Side-chain swaps in a minibinder against an Actinoallomurus STAS domain protein

This site on a STAS domain-containing protein from Actinoallomurus posed a problem of mixed chemistry. A helix presented small and aliphatic side chains, with aspartates at both ends and aromatic residues on a strand nearby. A binder had to cover the nonpolar surface while accommodating its polar, charged surroundings.

Target sequence: MVHPIPSALPTWQTSRYVVATMPVEIDISNAYDIRAQLFHLLDEGGAGAAPLIVDLTDTRFCDSTAVSALLNARTRATALGRRLYAVVNPRGSVRRIFDITALPVLIQTFDDLGSAIALAVVTALDETNDDGGDGSHEGDDAPRPPAGTHDDA

Starting 89-residue minibinder: SRRERVEKIVERLYEDLGDEQAKDAAAFVLLYYSFRDFFRSHNGDVSLEDAEEYAREFAEENPYFSPEFLRRIIEFLYRLFKRRAEEER

Here is the predicted structure of the unmutated complex.
Amino acid sequence: MVHPIPSALPTWQTSRYVVATMPVEIDISNAYDIRAQLFHLLDEGGAGAAPLIVDLTDTRFCDSTAVSALLNARTRATALGRRLYAVVNPRGSVRRIFDITALPVLIQTFDDLGSAIALAVVTALDETNDDGGDGSHEGDDAPRPPAGTHDDA
Amino acid sequence: SRRERVEKIVERLYEDLGDEQAKDAAAFVLLYYSFRDFFRSHNGDVSLEDAEEYAREFAEENPYFSPEFLRRIIEFLYRLFKRRAEEER
Repeated sequence: MVHPIPSALPTWQTSRYVVATMPVEIDISNAYDIRAQLFHLLDEGGAGAAPLIVDLTDTRFCDSTAVSALLNARTRATALGRRLYAVVNPRGSVRRIFDITALPVLIQTFDDLGSAIALAVVTALDETNDDGGDGSHEGDDAPRPPAGTHDDA
Repeated sequence: SRRERVEKIVERLYEDLGDEQAKDAAAFVLLYYSFRDFFRSHNGDVSLEDAEEYAREFAEENPYFSPEFLRRIIEFLYRLFKRRAEEER
């Protein structure tokens, strides 16, 4: 007998993103609890508009109740003005469920966690400091960086 | 400067993540800004083939990163930047 015991989703965060790790299977036995935890994370999110990254990398089963939970989370994220990203193993059955249900149309979806984190970071910086936060007015602080030279990174 | 911002981003990634994930995230960050500049300098007139060639050249210049991973990133970035450009019109 195997019952996934509902428990707190493993989560970790920085000021620029929150990662919640999904269990190996999401079905009716845990989908309600997962949705409630995603709502909580969205409501309590990190610094301002930090995106919530739902990491399904190790999830191997996902049914219609899991899809509903993710769609409900997306609806709540939109209402809050929060970004919601999903990470799905590109070679797994969950990716097929995402494709059949068109979840990637509604939820920005990535093949790996690093890419999701990277997009969260660059987007947060662009939104908070976009255009002018770094460039034209930095002269006030007068550090001595190179005079605007932007060779390859 | 952009170079200084990117260096700080990469440093924080390695502080916050395990080495493998940080390496993947750093590849994404570096390619993101480099390809964004390329995409913008061509006013978004970039084909998927152009993007894939860009990633191949990036991989040759940055052998530390997996070429297969860089190809997946560039396809993602291409679609992202095309979508953004269409929404701004």

Nothing was measured: all structures and effects on binding were computed predictions.

At the start, binder helix 2 lay against the target helix, with A25, F28, V29, Y32 and Y33 covering target residues between G114 and D126. Binder helices 1 and 4 added contacts around that patch. In each round a script made one or two swaps in the parent sequence, meaning the best binder so far.

Round 1. As far as binding the target went, L13M/D16N was predicted to be very detrimental. In binder helix 1, L13 had grazed target I117 and V121, and D16 had grazed target W12, T14 and Y17. The variant could not be placed reliably on the target, and the effects of reshaping the leucine and removing the charge could not be separated.

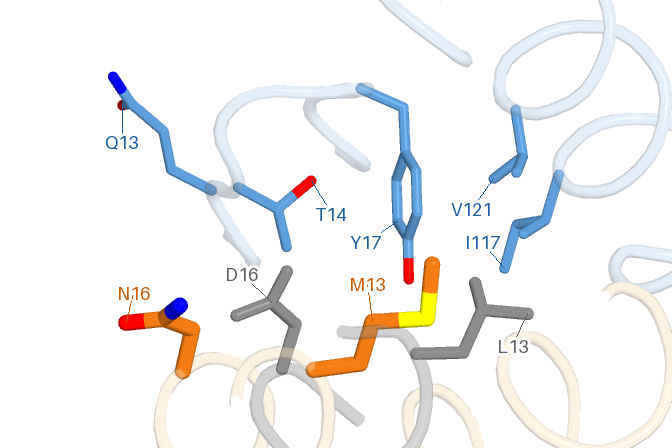
L13M/D16N near target Q13, T14, Y17, I117 and V121, with old side chains in gray, new ones in orange and target residues in blue. Each close-up shows one of several predicted models, with close polar atoms joined by dashes; only those that persist from model to model count as bonds in the text.

Round 2. There was reason to expect that D16F made binding much weaker. The aspartate's light contact with the target strand residues gave way to a complex with no dependable geometry. Despite the nearby rings of target W12 and Y17, this spot may have been poorly suited to a bulky side chain with no polar group.

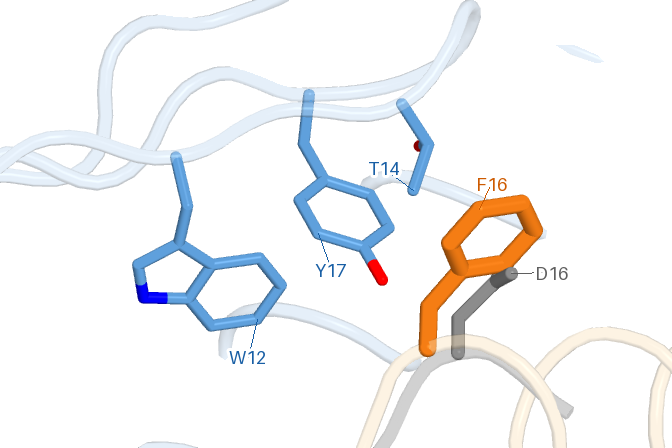
D16F laid onto the parent's pose, beside target W12, T14 and Y17.

Round 3. With F28Q in place, the modelled binder fell far short of the parent sequence. From binder helix 2, F28 had rested against target S115, A118 and L119, and with glutamine no convincing binding mode emerged. A flexible amide probably made a poor substitute for a broad nonpolar ring.

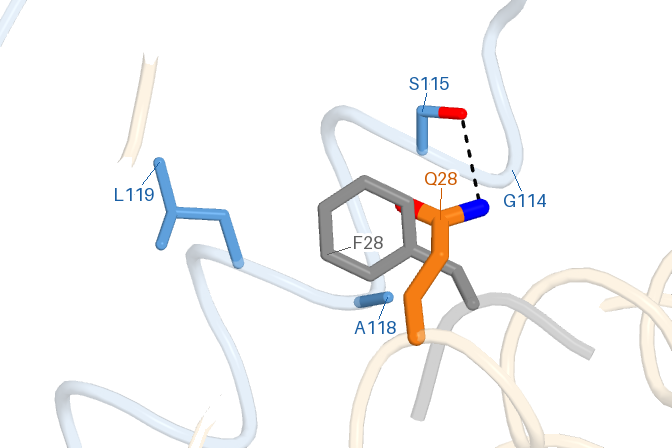
F28Q with target G114, S115, A118 and L119.

Round 4. The swap evaluated was E4Q, and the resulting binder was predicted to bind about as tightly as the parent sequence. Neither side chain at this helix 1 position kept hold of the target, so the charge seemed dispensable. The pose moved, and the swap was not kept.

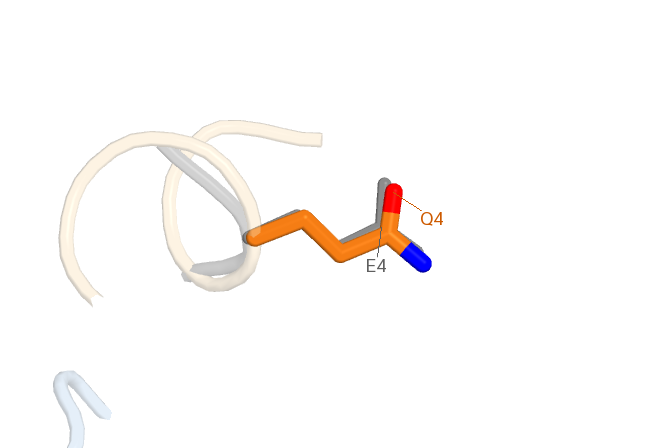
E4Q with the old binder laid onto the new pose and no target residue near enough to draw.

Round 5. F28T made the binder's computed binding much worse. The ring's contacts with target S115, A118 and L119 were again replaced by an uncertain placement. Taken with the glutamine result, the short, branched threonine suggested that this patch needed a large hydrophobic cover.

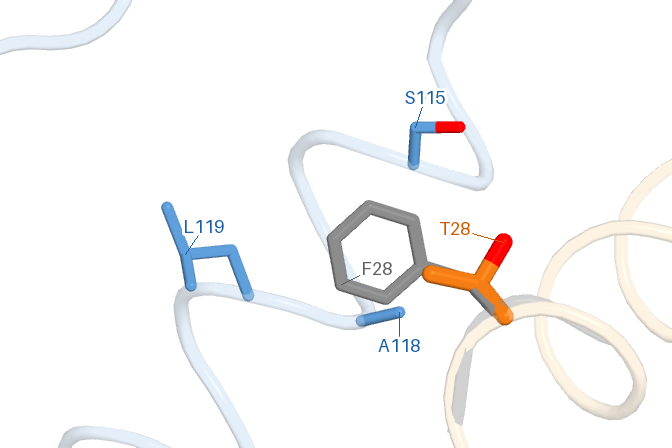
F28T laid onto the parent's pose, with target S115, A118 and L119.

Round 6. For L13I/Q21M, the predicted binding outlook was strongly negative. In a shifted pose, M21 on binder helix 2 settled against target L113 and G114, which glutamine had only brushed, while binder I13 lost the leucine's faint contact with target I117 and V121. Both variants that replaced L13 fared badly, but neither tested that position alone.

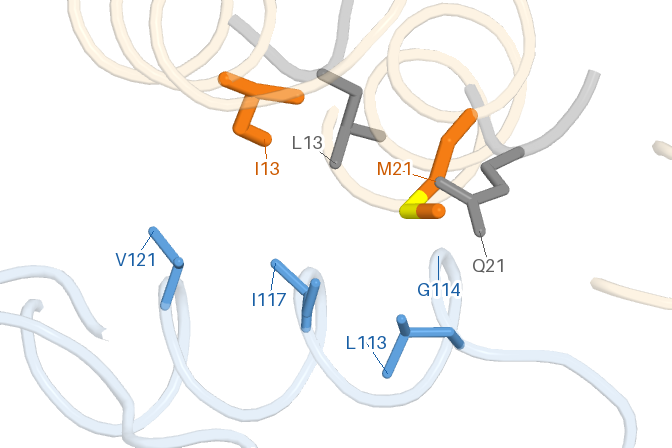
L13I/Q21M with target L113, G114, I117 and V121.

Round 7. For target binding, Q21D was computed to be highly detrimental. Glutamine had skimmed target L113 and G114, whereas the aspartate variant found no trustworthy pose. Added negative charge near the target's D111 and D112 may have hurt, though the contacts did not establish this.

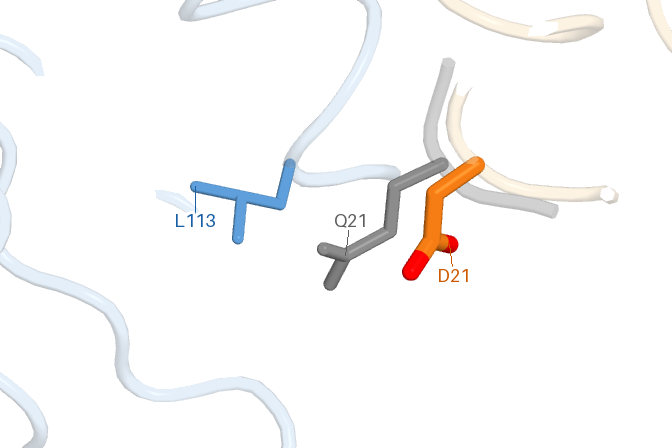
Q21D laid onto the parent's pose, beside target L113.

Round 8. There were grounds to expect that D16E made binding stronger. Where aspartate had hardly reached the target, glutamate lay against target T14 and hydrogen-bonded to Y17 in an adjusted pose. One extra methylene plausibly brought the carboxylate within range of the tyrosine, for a bond that the phenylalanine ring could not offer. This variant became the parent sequence.

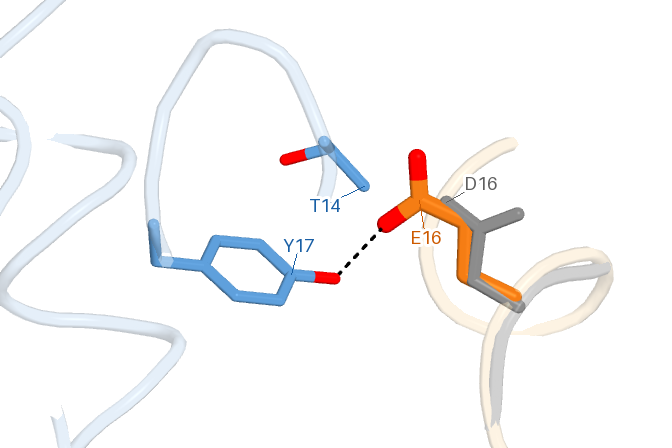
D16E with target T14 and Y17, the old binder laid onto the new pose.

Round 9. Carrying R2Q, the binder was predicted to underperform the parent sequence by a wide margin. R2, at the start of binder helix 1, had made glancing contact with target H137; glutamine made no lasting contact, and the pose changed. So small a contact hardly explained the drop, though attraction to the target's acidic tail may have mattered.

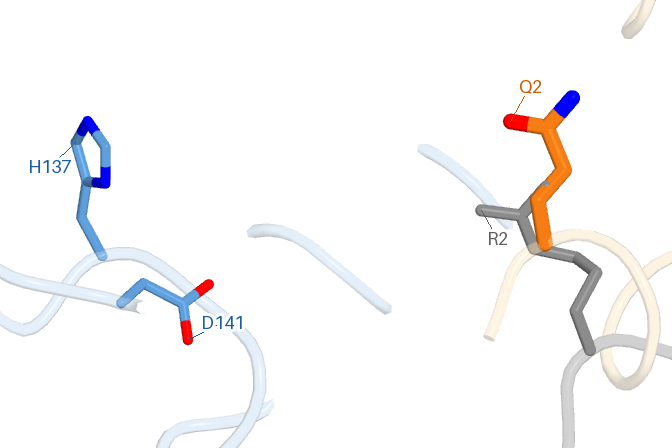
R2Q with target H137 and D141.

Round 10. Next came E87A, which gave a binder modelled to be about as tight as the parent sequence. The pose shifted, but neither residue at this end of binder helix 4 engaged the target. The parent sequence was retained.

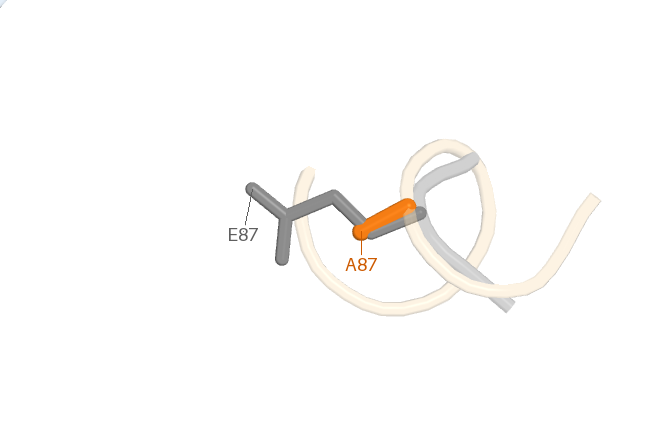
E87A with the old binder laid onto the new pose and no target residue within drawing range.

Round 11. E20K/F69K made the binder bind better in the prediction. On binder helix 4, F69 had leaned on target D112, and lysine now formed a salt bridge with it, a more natural pairing for a carboxylate. Binder position 20, in helix 2, had no stable partner before or after. As the pose moved, binder R84 gained a salt bridge to target D126, and binder F76 lost contact with target F110. The new bridges and a more positive charge against an acidic target could both have helped, but neither swap was isolated. Both joined D16E in the parent sequence.

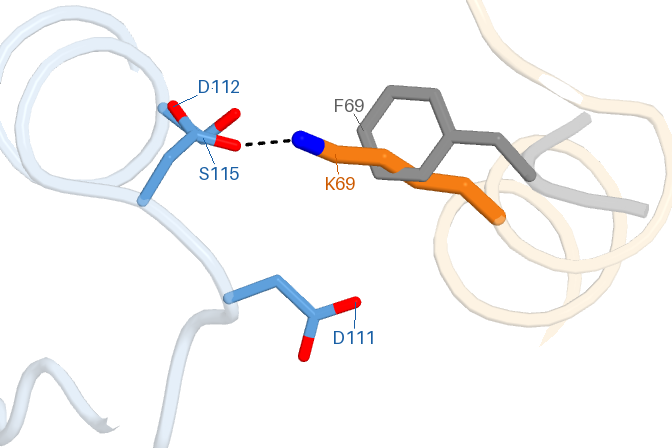
F69K with target D111, D112 and S115.

Round 12. The computed binding outlook for E7R/D24Q was negative. D24 on binder helix 2 had pressed against the like-charged target D112; glutamine kept that contact without the charge and added one with target G114. Binder position 7, in helix 1, stayed out of steady contact. The pose shifted, and these apparently helpful local changes did not explain the loss.

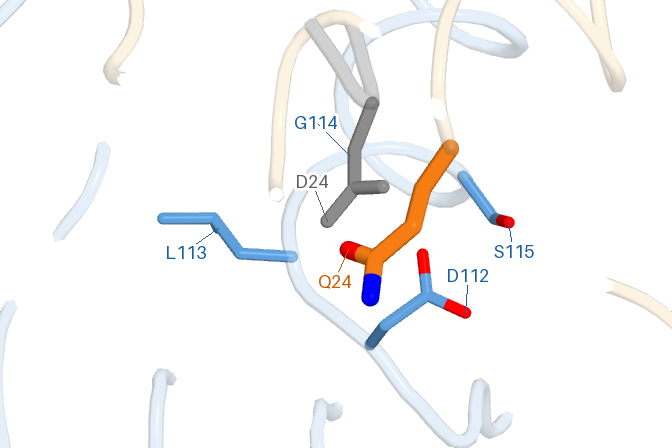
D24Q with target D112, L113, G114 and S115.

Round 13. As far as predicted binding went, S47K was neutral. This binder loop position held no persistent target contact as either serine or lysine, although the pose moved. Extra positive charge apparently did not help everywhere, and the swap was dropped.

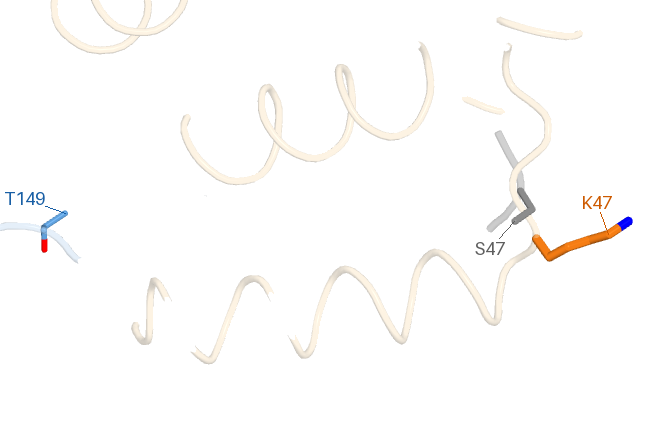
S47K with target T149.

Round 14. E53Y/E61M was expected to make binding weaker. Two glutamates on binder helix 3 became more hydrophobic residues, and the pose changed. Neither position held the target before or after, so the contacts offered no explanation.

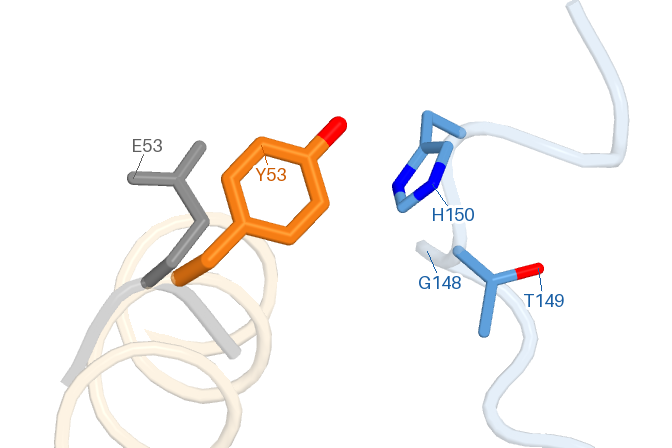
E53Y with target G148, T149 and H150, the old binder laid onto the new pose.

Round 15. With Y54I/E61W in helix 3, the modelled binder appeared to trail the parent sequence. Binder Y54 had lain against target P145, a contact isoleucine lacked in the altered pose, while binder position 61 remained unengaged. Aromatic rings pair well with proline, so that loss was a plausible cause, though the tryptophan could have contributed.

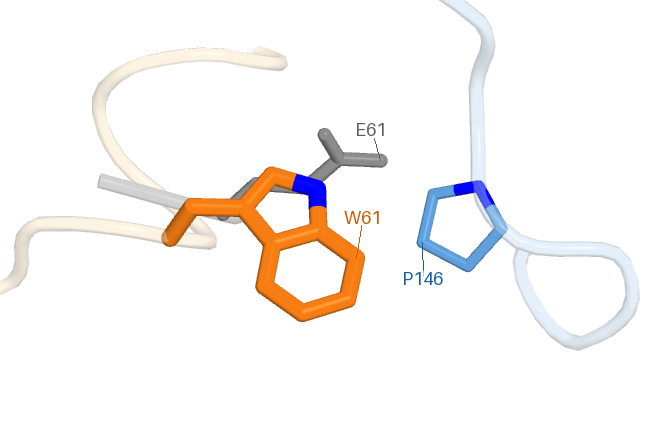
E61W with target P146, the old binder laid onto the new pose.

Round 16. The pair evaluated was R40L/E53V, and its computed binding roughly matched that of the parent sequence, which was retained. The pose shifted, and leucine on binder helix 2 lost the arginine's marginal contacts with target D131 and G133. Binder position 53 still had no steady partner. Neither original residue seemed central to the interface.

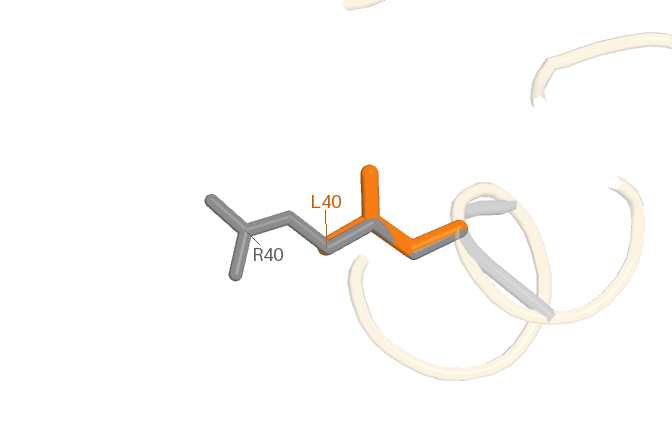
R40L with the old binder laid onto the new pose and no target residue close enough to show.

The best design was that of round 11, carrying D16E/E20K/F69K. It was predicted to bind far better than the start, with a confidently modelled interface.

Final sequence: SRRERVEKIVERLYEELGDKQAKDAAAFVLLYYSFRDFFRSHNGDVSLEDAEEYAREFAEENPYFSPEKLRRIIEFLYRLFKRRAEEER

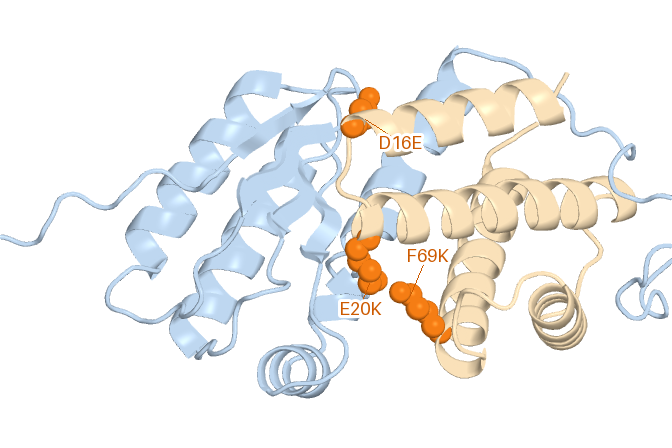
The whole final complex, with the target in pale blue, the binder in pale orange and the D16E/E20K/F69K side chains as orange spheres.

The predictions favored a hydrophobic center with a complementary polar rim. Binder F28 covered target F110, S115, A118 and L119, and appeared to need its large nonpolar side chain. Binder I9, L17, A25, V29, Y32, Y33 and F76 extended that surface, though none was varied. At the rim, the favored binder offered E16 as a hydrogen-bond partner for target Y17. It met the target's aspartates with basic residues: K69 for target D112, R72 for D111, R36 for D126 and D131, and R84 for D126.

The predictions argued against smaller polar residues at binder position 28, phenylalanine at 16, aspartate at 21 and glutamine in place of R2. Less certainly, since the evidence came from paired swaps, they favored keeping binder L13 and Y54 and avoiding large hydrophobic residues at 61.